# Minibinder variants against a RusA family endodeoxyribonuclease

The starting design was an 86-residue minibinder that sat with one strand paired to a strand of its target and a helix resting alongside. The target was a RusA family crossover junction endodeoxyribonuclease from Pseudomonadota, possibly a single domain of it. All structures and outcomes here reflect a prediction model's view of the interface, not laboratory measurements.

Target sequence: MKFTMVYLSDDQNPGDVNNFVKPVQDALCGCVYGDDSMVKDVSAHMRYLGEPNGVVGLPLKLVDALVNGDVCVYVAIHDSIELAEVFK

Starting design: GPIRVIERTYIKDKNGNKTLIFEREMIVKSFSSAMKLLLRIIRSLDFKYLEFIIPFGKDSMPVNIRVPKPDYEILVDIDFIKLPPN

A model of the two together, with the target as the first chain:
């Protein structure tokens, strides 16, 4: 599996937001340690809602959250990717 | 802190009729445990792709999952409710 997380923050320095988000990240990455060795790819990103964020090519749920200015974590779970896809 | 988890799974047919097929309620010790439970629920749904939003700044975090199938949909509604520490 591949896990993609996008943290949308209202704080330019989101240390406080990370206190709420870290358990989500730890839980999702916990499968990397081999009980379920199926998690091969993890991607985590943070964006400040107060800055311009382009929406072209983004999933609809993430676009909706950006437009509404929602403080949240967008999570997507996919099949594993080919290694070459990491570099697109 | 402890989290109450209320999970409900429905089958929604082509006419929009929802039938509850599974329900459970439990308390987990922490937000990290709640997210591990969410991951296990997601993985049990046998699909290639899933997305959702986890909102912050609220005591209740509803997660609504839709899994389209050829002839029906699977709907999973999960509420994570923050409880006072014991």
């Amino acid at each position: 599996m591949k896990f993609t997380m996008v943290y949308l923050s209202d704080d330019q320095n989101p240390g406080d937001v990370n206190n709420f988000v870290k358990p989500v990240q730890d839980a999702l990455c916990g499968c990397v340690y081999g009980d379920d060795s199926m998690v091969k790819d993890v991607s985590a990103h943070m964006r400040y809602l107060g800055e311009p964020n382009g929406v072209v090519g983004l999933p609809l749920k993430l676009v909706d959250a950006l437009v509404n200015g929602d403080v949240c974590v967008y999570v997507a779970i996919h099949d594993s990717i080919e290694l070459a896809e990491v570099f697109k | 802190g402890p989290i109450r988890v209320i999970e409900r799974t429905y089958i929604k047919d082509k006419n929009g009729n929802k039938t509850l097929i599974f329900e459970r309620e439990m308390i987990v010790k922490s937000f990290s445990s709640a997210m591990k439970l969410l991951l296990r629920i997601i993985r049990s749904l046998d699909f290639k792709y899933l997305e959702f939003i986890i909102p912050f700044g609220k005591d209740s975090m509803p997660v609504n999952i839709r899994v389209p199938k050829p002839d029906y949909e699977i709907l999973v509604d999960i509420d994570f409710i923050k409880l006072p520490p014991n």

Binder residues L50, F52 and I54 in strand 3, and F56 just beyond it, made backbone hydrogen bonds with target I77, V75, V73 and V71, respectively. Binder Y49 and E51 hydrogen-bonded to target Y74, while helix 1 covered a largely nonpolar patch including target V24, L28 and C31. Below, residues are the binder's unless marked as the target's, and the baseline is the best design so far.

1. F52W, in strand 3, reduced predicted binding. F52 had both hydrogen-bonded to and rested against target V75, whereas the tryptophan candidate could not be placed reliably. The larger ring may not fit beside the paired strands.

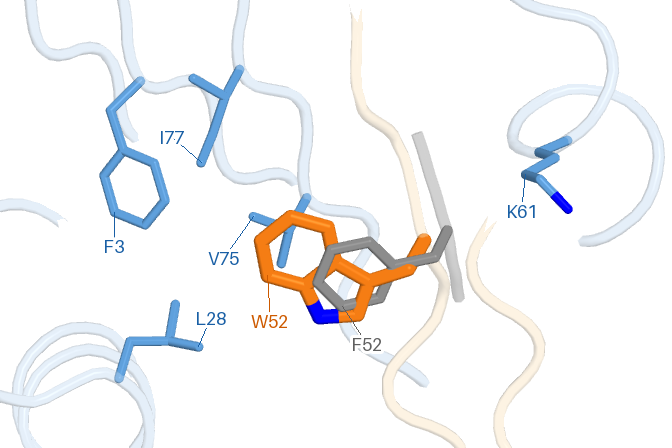
F52W near target L28, V75 and I77, with the old side chain gray, the new one orange and target residues blue. Throughout, dashed lines are the polar contacts of just the one model drawn; the description keeps to bonds found in a majority of the models.

2. R43M, in helix 1, improved predicted binding and entered the baseline. Both side chains lay against target M1, and F56 gained a contact with target V71. An uncharged, flexible methionine plausibly suits a nonpolar neighbor better than arginine does.

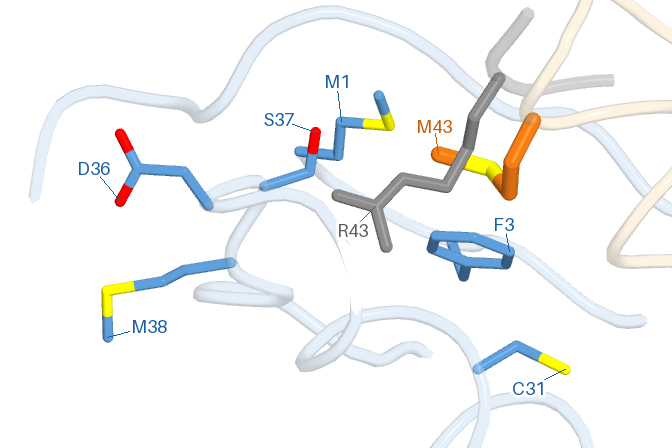
R43M with target M1, F3 and C31.

3. L50T, in strand 3, was disfavored by the calculation. Threonine kept the backbone bond to target I77 and added packing there, while I54 reached target V75. These added contacts do not explain the loss.

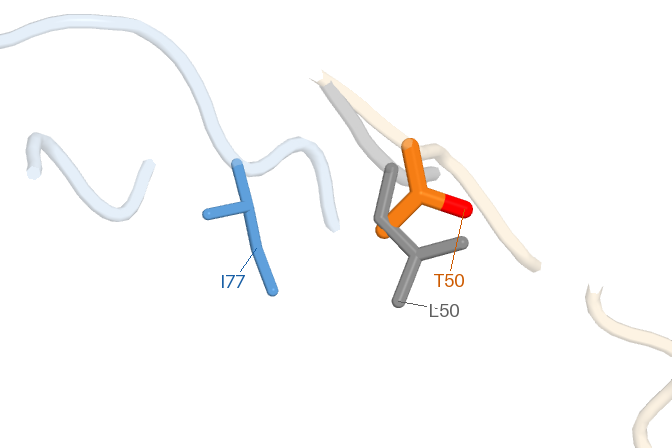
L50T beside target I77.

4. With E51Y, in strand 3, predicted affinity was far lower. Glutamate had touched target K61, Y74 and A76 and hydrogen-bonded to that tyrosine; after the swap, no dependable binding arrangement emerged. A carboxylate probably suits this spot by accepting a hydrogen bond near a positive lysine.

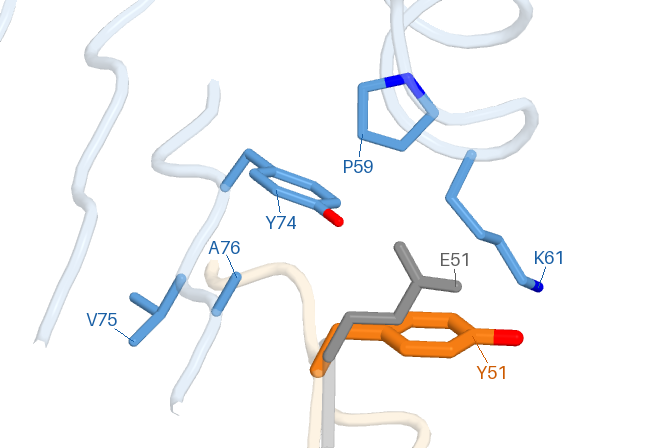
E51Y with target K61, Y74 and A76.

5. The strand 3 candidate I54Y was expected to be a much weaker binder. The backbone bond to target V73 survived, but K36 lost target A27, and L39 exchanged target C31 for target V24. An aromatic ring here may disturb how helix 1 sits.

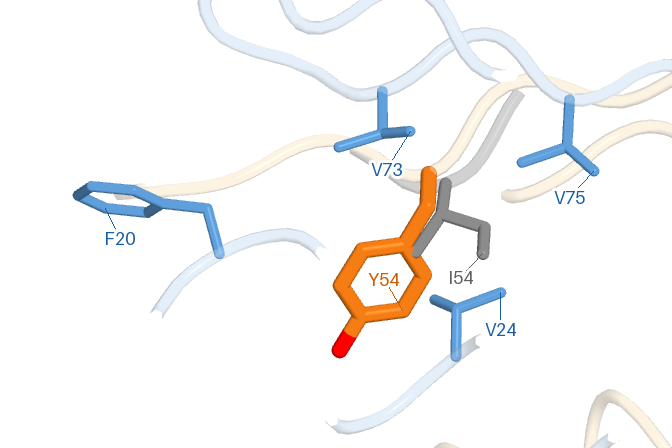
I54Y among target F20, V24, V73 and V75.

6. F31I in helix 1, with L50M and I53M in strand 3, lowered predicted affinity. Residue 31 moved from target P23 to target F20, residue 50 kept its backbone bond, and M53 touched target K61 as well as target C72 and Y74. Nothing in these contacts singles out a cause.

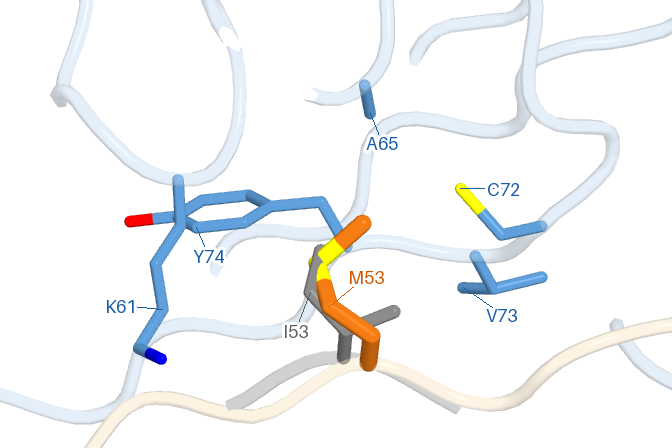
I53M with target K61, C72 and Y74.

7. E51M was strongly disfavored by the calculation. The binder's placement became uncertain. Methionine offers similar reach to glutamate, so the missing charge and hydrogen bond to target Y74 are likelier causes than length.

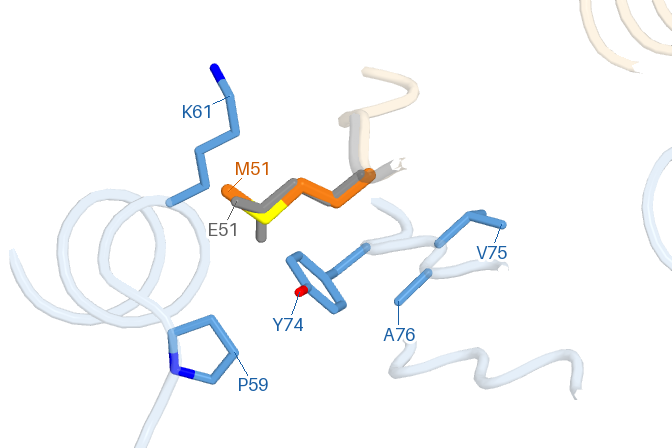
E51M near target K61, Y74 and A76.

8. Combining L39I in helix 1, F47R in the loop before strand 3, and F52Y sharply reduced predicted binding. L39 had touched target A27, L28 and C31, F47 target I77, and F52 target V75. No reliable complex was obtained, perhaps because polar groups had entered nonpolar contacts, though the swaps cannot be judged separately.

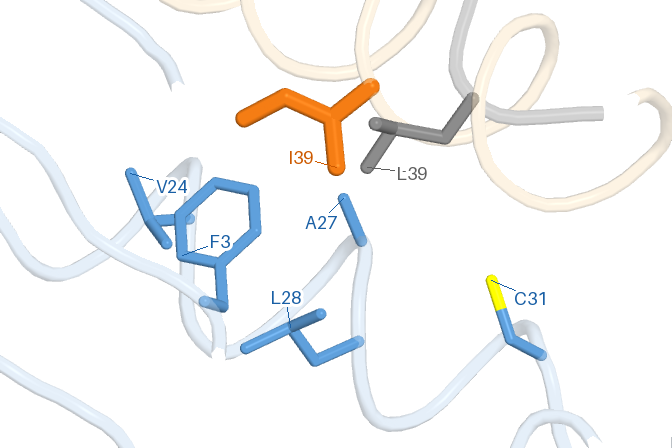
L39I with target A27, L28 and C31.

9. I54W was expected to hurt binding. The backbone bond to target V73 remained, while contact with target C31 passed from L39 to M43, again suggesting a disturbed helix. Tryptophan cost less than the smaller tyrosine, so bulk alone cannot be the explanation.

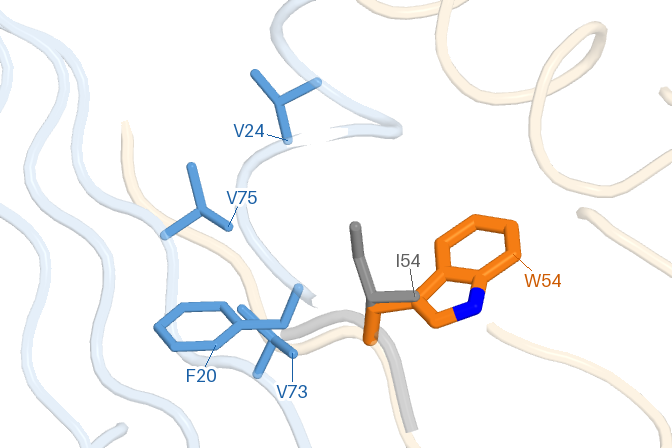
I54W among target F20, V24, V73 and V75.

10. Predicted affinity fell steeply with F52I. Where phenylalanine had lain against target V75, isoleucine left the binder without a well-defined position. Since tryptophan also did poorly, the site seems to need a particular shape as well as hydrophobicity.

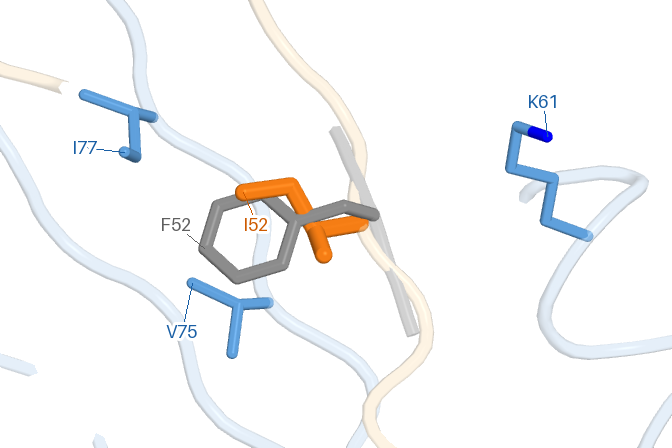
F52I near target K61, V75 and I77.

11. R66T, in strand 4, greatly improved predicted binding and was carried forward with R43M. Neither residue made a consistent target contact, so the contacts leave the gain unexplained. Threonine's preference for strands might help the binder's own fold.

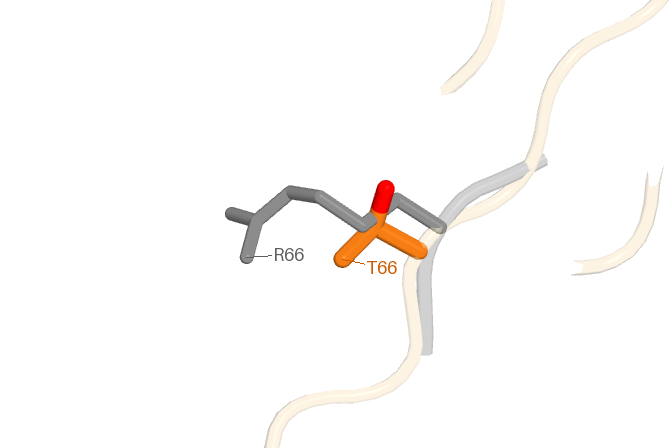
R66T, with no target residue close enough to draw.

12. A candidate carrying K36F and L39P in helix 1, plus E51Y, was expected to bind far more weakly. K36 had touched target A27, and L39 target F3, L28 and C31, but the new complex could not be modelled with confidence. Proline can break a helix, although E51Y alone had already been enough to unsettle an earlier baseline.

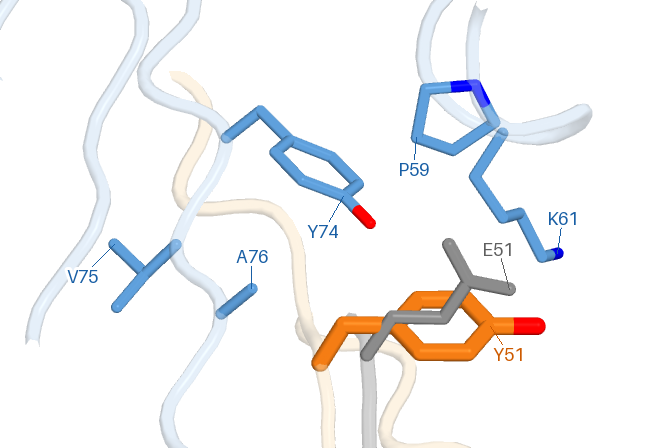
E51Y beside target K61, Y74 and A76.

13. E51Y alone, on the baseline containing T66, gave much lower predicted affinity. This time the binder was placed, with Y51 against target K61 and A76 but lacking both the packing and the hydrogen bond to target Y74. New contacts elsewhere, with target F20 and I77, evidently did not compensate.

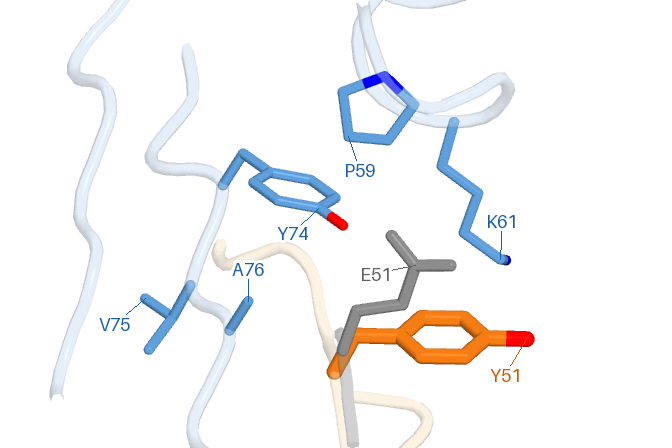
E51Y with target P59, K61, Y74 and A76.

14. The calculation heavily disfavored the loop swap F47L. Phenylalanine had rested on target M1 and I77, and leucine held neither. F56 also lost target C72, while new contacts formed with target P23, C31 and V75. The ring's reach and broad face probably matter at position 47.

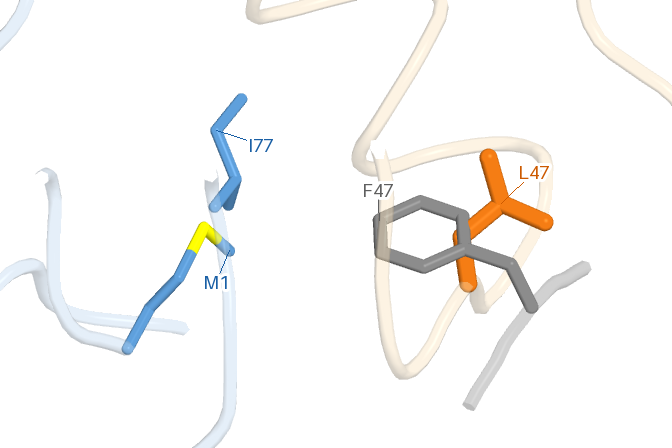
F47L with target M1 and I77.

15. M26Y, in strand 2, left predicted binding essentially unchanged and was not kept. Neither side chain engaged the target consistently, which fits the neutral result.

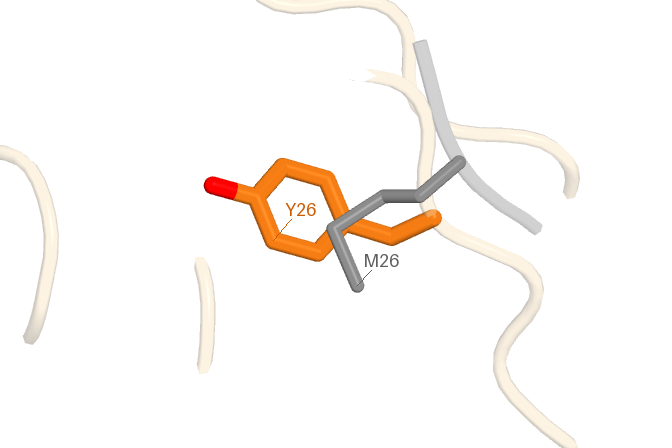
M26Y, with no target residue near enough to show.

16. Together, L39G in helix 1, K48R in the loop and P55R in strand 3 raised predicted affinity, and all joined the baseline. K48 and P55 had only grazed the target; R48 formed a salt bridge with target D79, and R55 did so with target D64 and D70. G39 gave up most of leucine's packing, and Y49 lost its hydrogen bond to target Y74. Meanwhile M43 reached target C31, and target K61 gained packing from I53 and a hydrogen bond from T66. Charge pairing may have helped, but no swap can be credited alone.

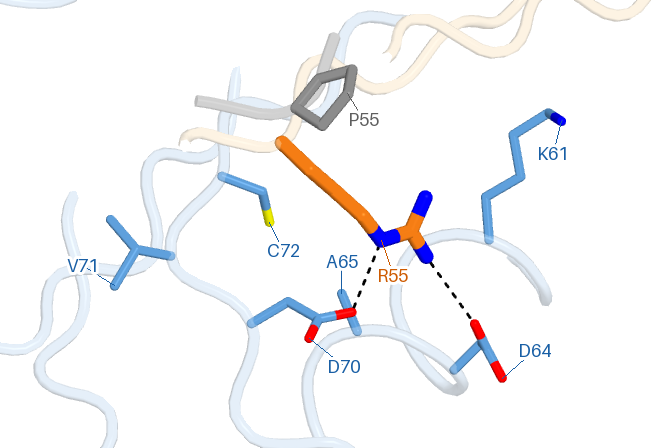
P55R with target K61, D64 and D70.

17. Predicted binding was about the same with R48E, so the baseline retained arginine. The salt bridge to target D79 gave way to a glancing contact. That bridge therefore seems dispensable, which points to P55R, L39G or both for the previous gain.

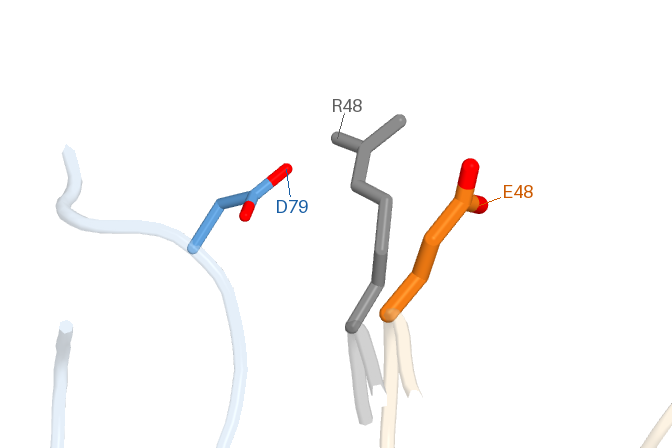
R48E beside target D79.

18. M35Y and I42K in helix 1, together with E51W, were expected to hurt binding severely. M35 had touched target V24, I42 target L28, and E51 target K61 and Y74; the candidate had no trustworthy placement. Losing glutamate fits the earlier results, and a lysine facing a nonpolar patch may have added to the cost.

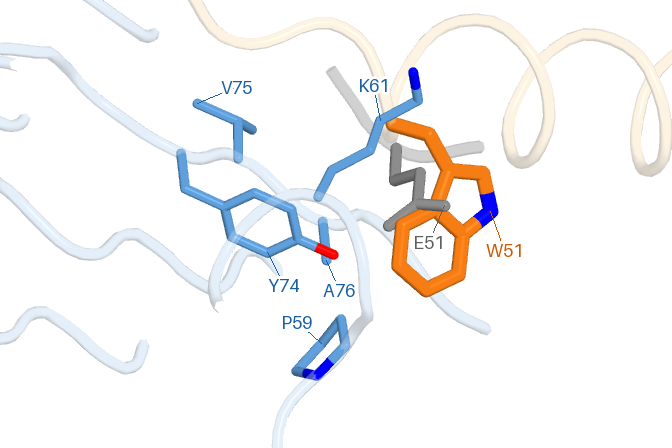
E51W near target K61, Y74 and A76.

19. D71G, in a loop, made no appreciable difference to predicted affinity and was not carried forward. Neither residue held a target contact, and a new one between M35 and target A27 brought no evident benefit.

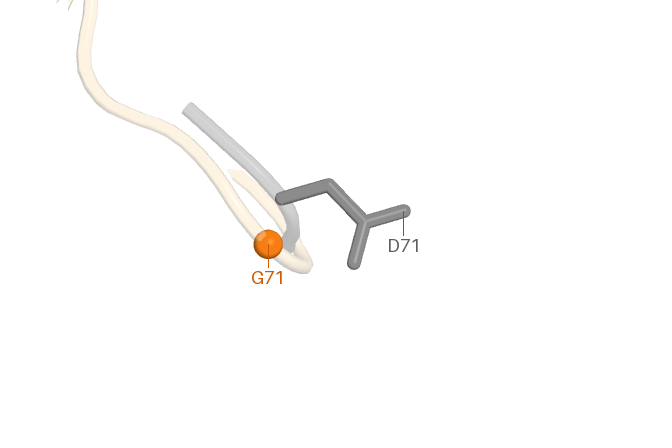
D71G, with no target residue within drawing range.

Candidate 16 was the best overall. It carried L39G, R43M, K48R, P55R and R66T, and was expected to be a far stronger binder than the starting design.

Final design: GPIRVIERTYIKDKNGNKTLIFEREMIVKSFSSAMKLLGRIIMSLDFRYLEFIIRFGKDSMPVNITVPKPDYEILVDIDFIKLPPN

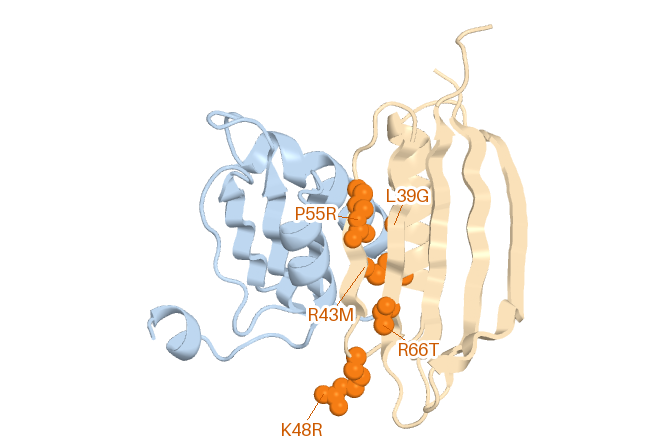
The final complex, with the target pale blue, the binder pale orange and side chains that differ from the start as orange spheres.

Against this target, the predictions favored a binder strand paired with the backbone from target V71 to I77. The clearest side-chain preferences were glutamate at binder position 51, beside target K61 and Y74; phenylalanine at 52, against target V75; and phenylalanine at 47, over target M1 and I77. Isoleucine was preferred to large aromatics at 54, and leucine to threonine at 50.

Around that core, the calculations favored methionine at 43 and, strongly, threonine at 66 over arginine. Arginine at 55, facing target D64 and D70, was favored as part of a combination that also put glycine at 39, while position 48 tolerated either charge. The predictions argued against replacing E51 with nonpolar or aromatic residues, reshaping F47 or F52, or assuming that extra contacts make a better design.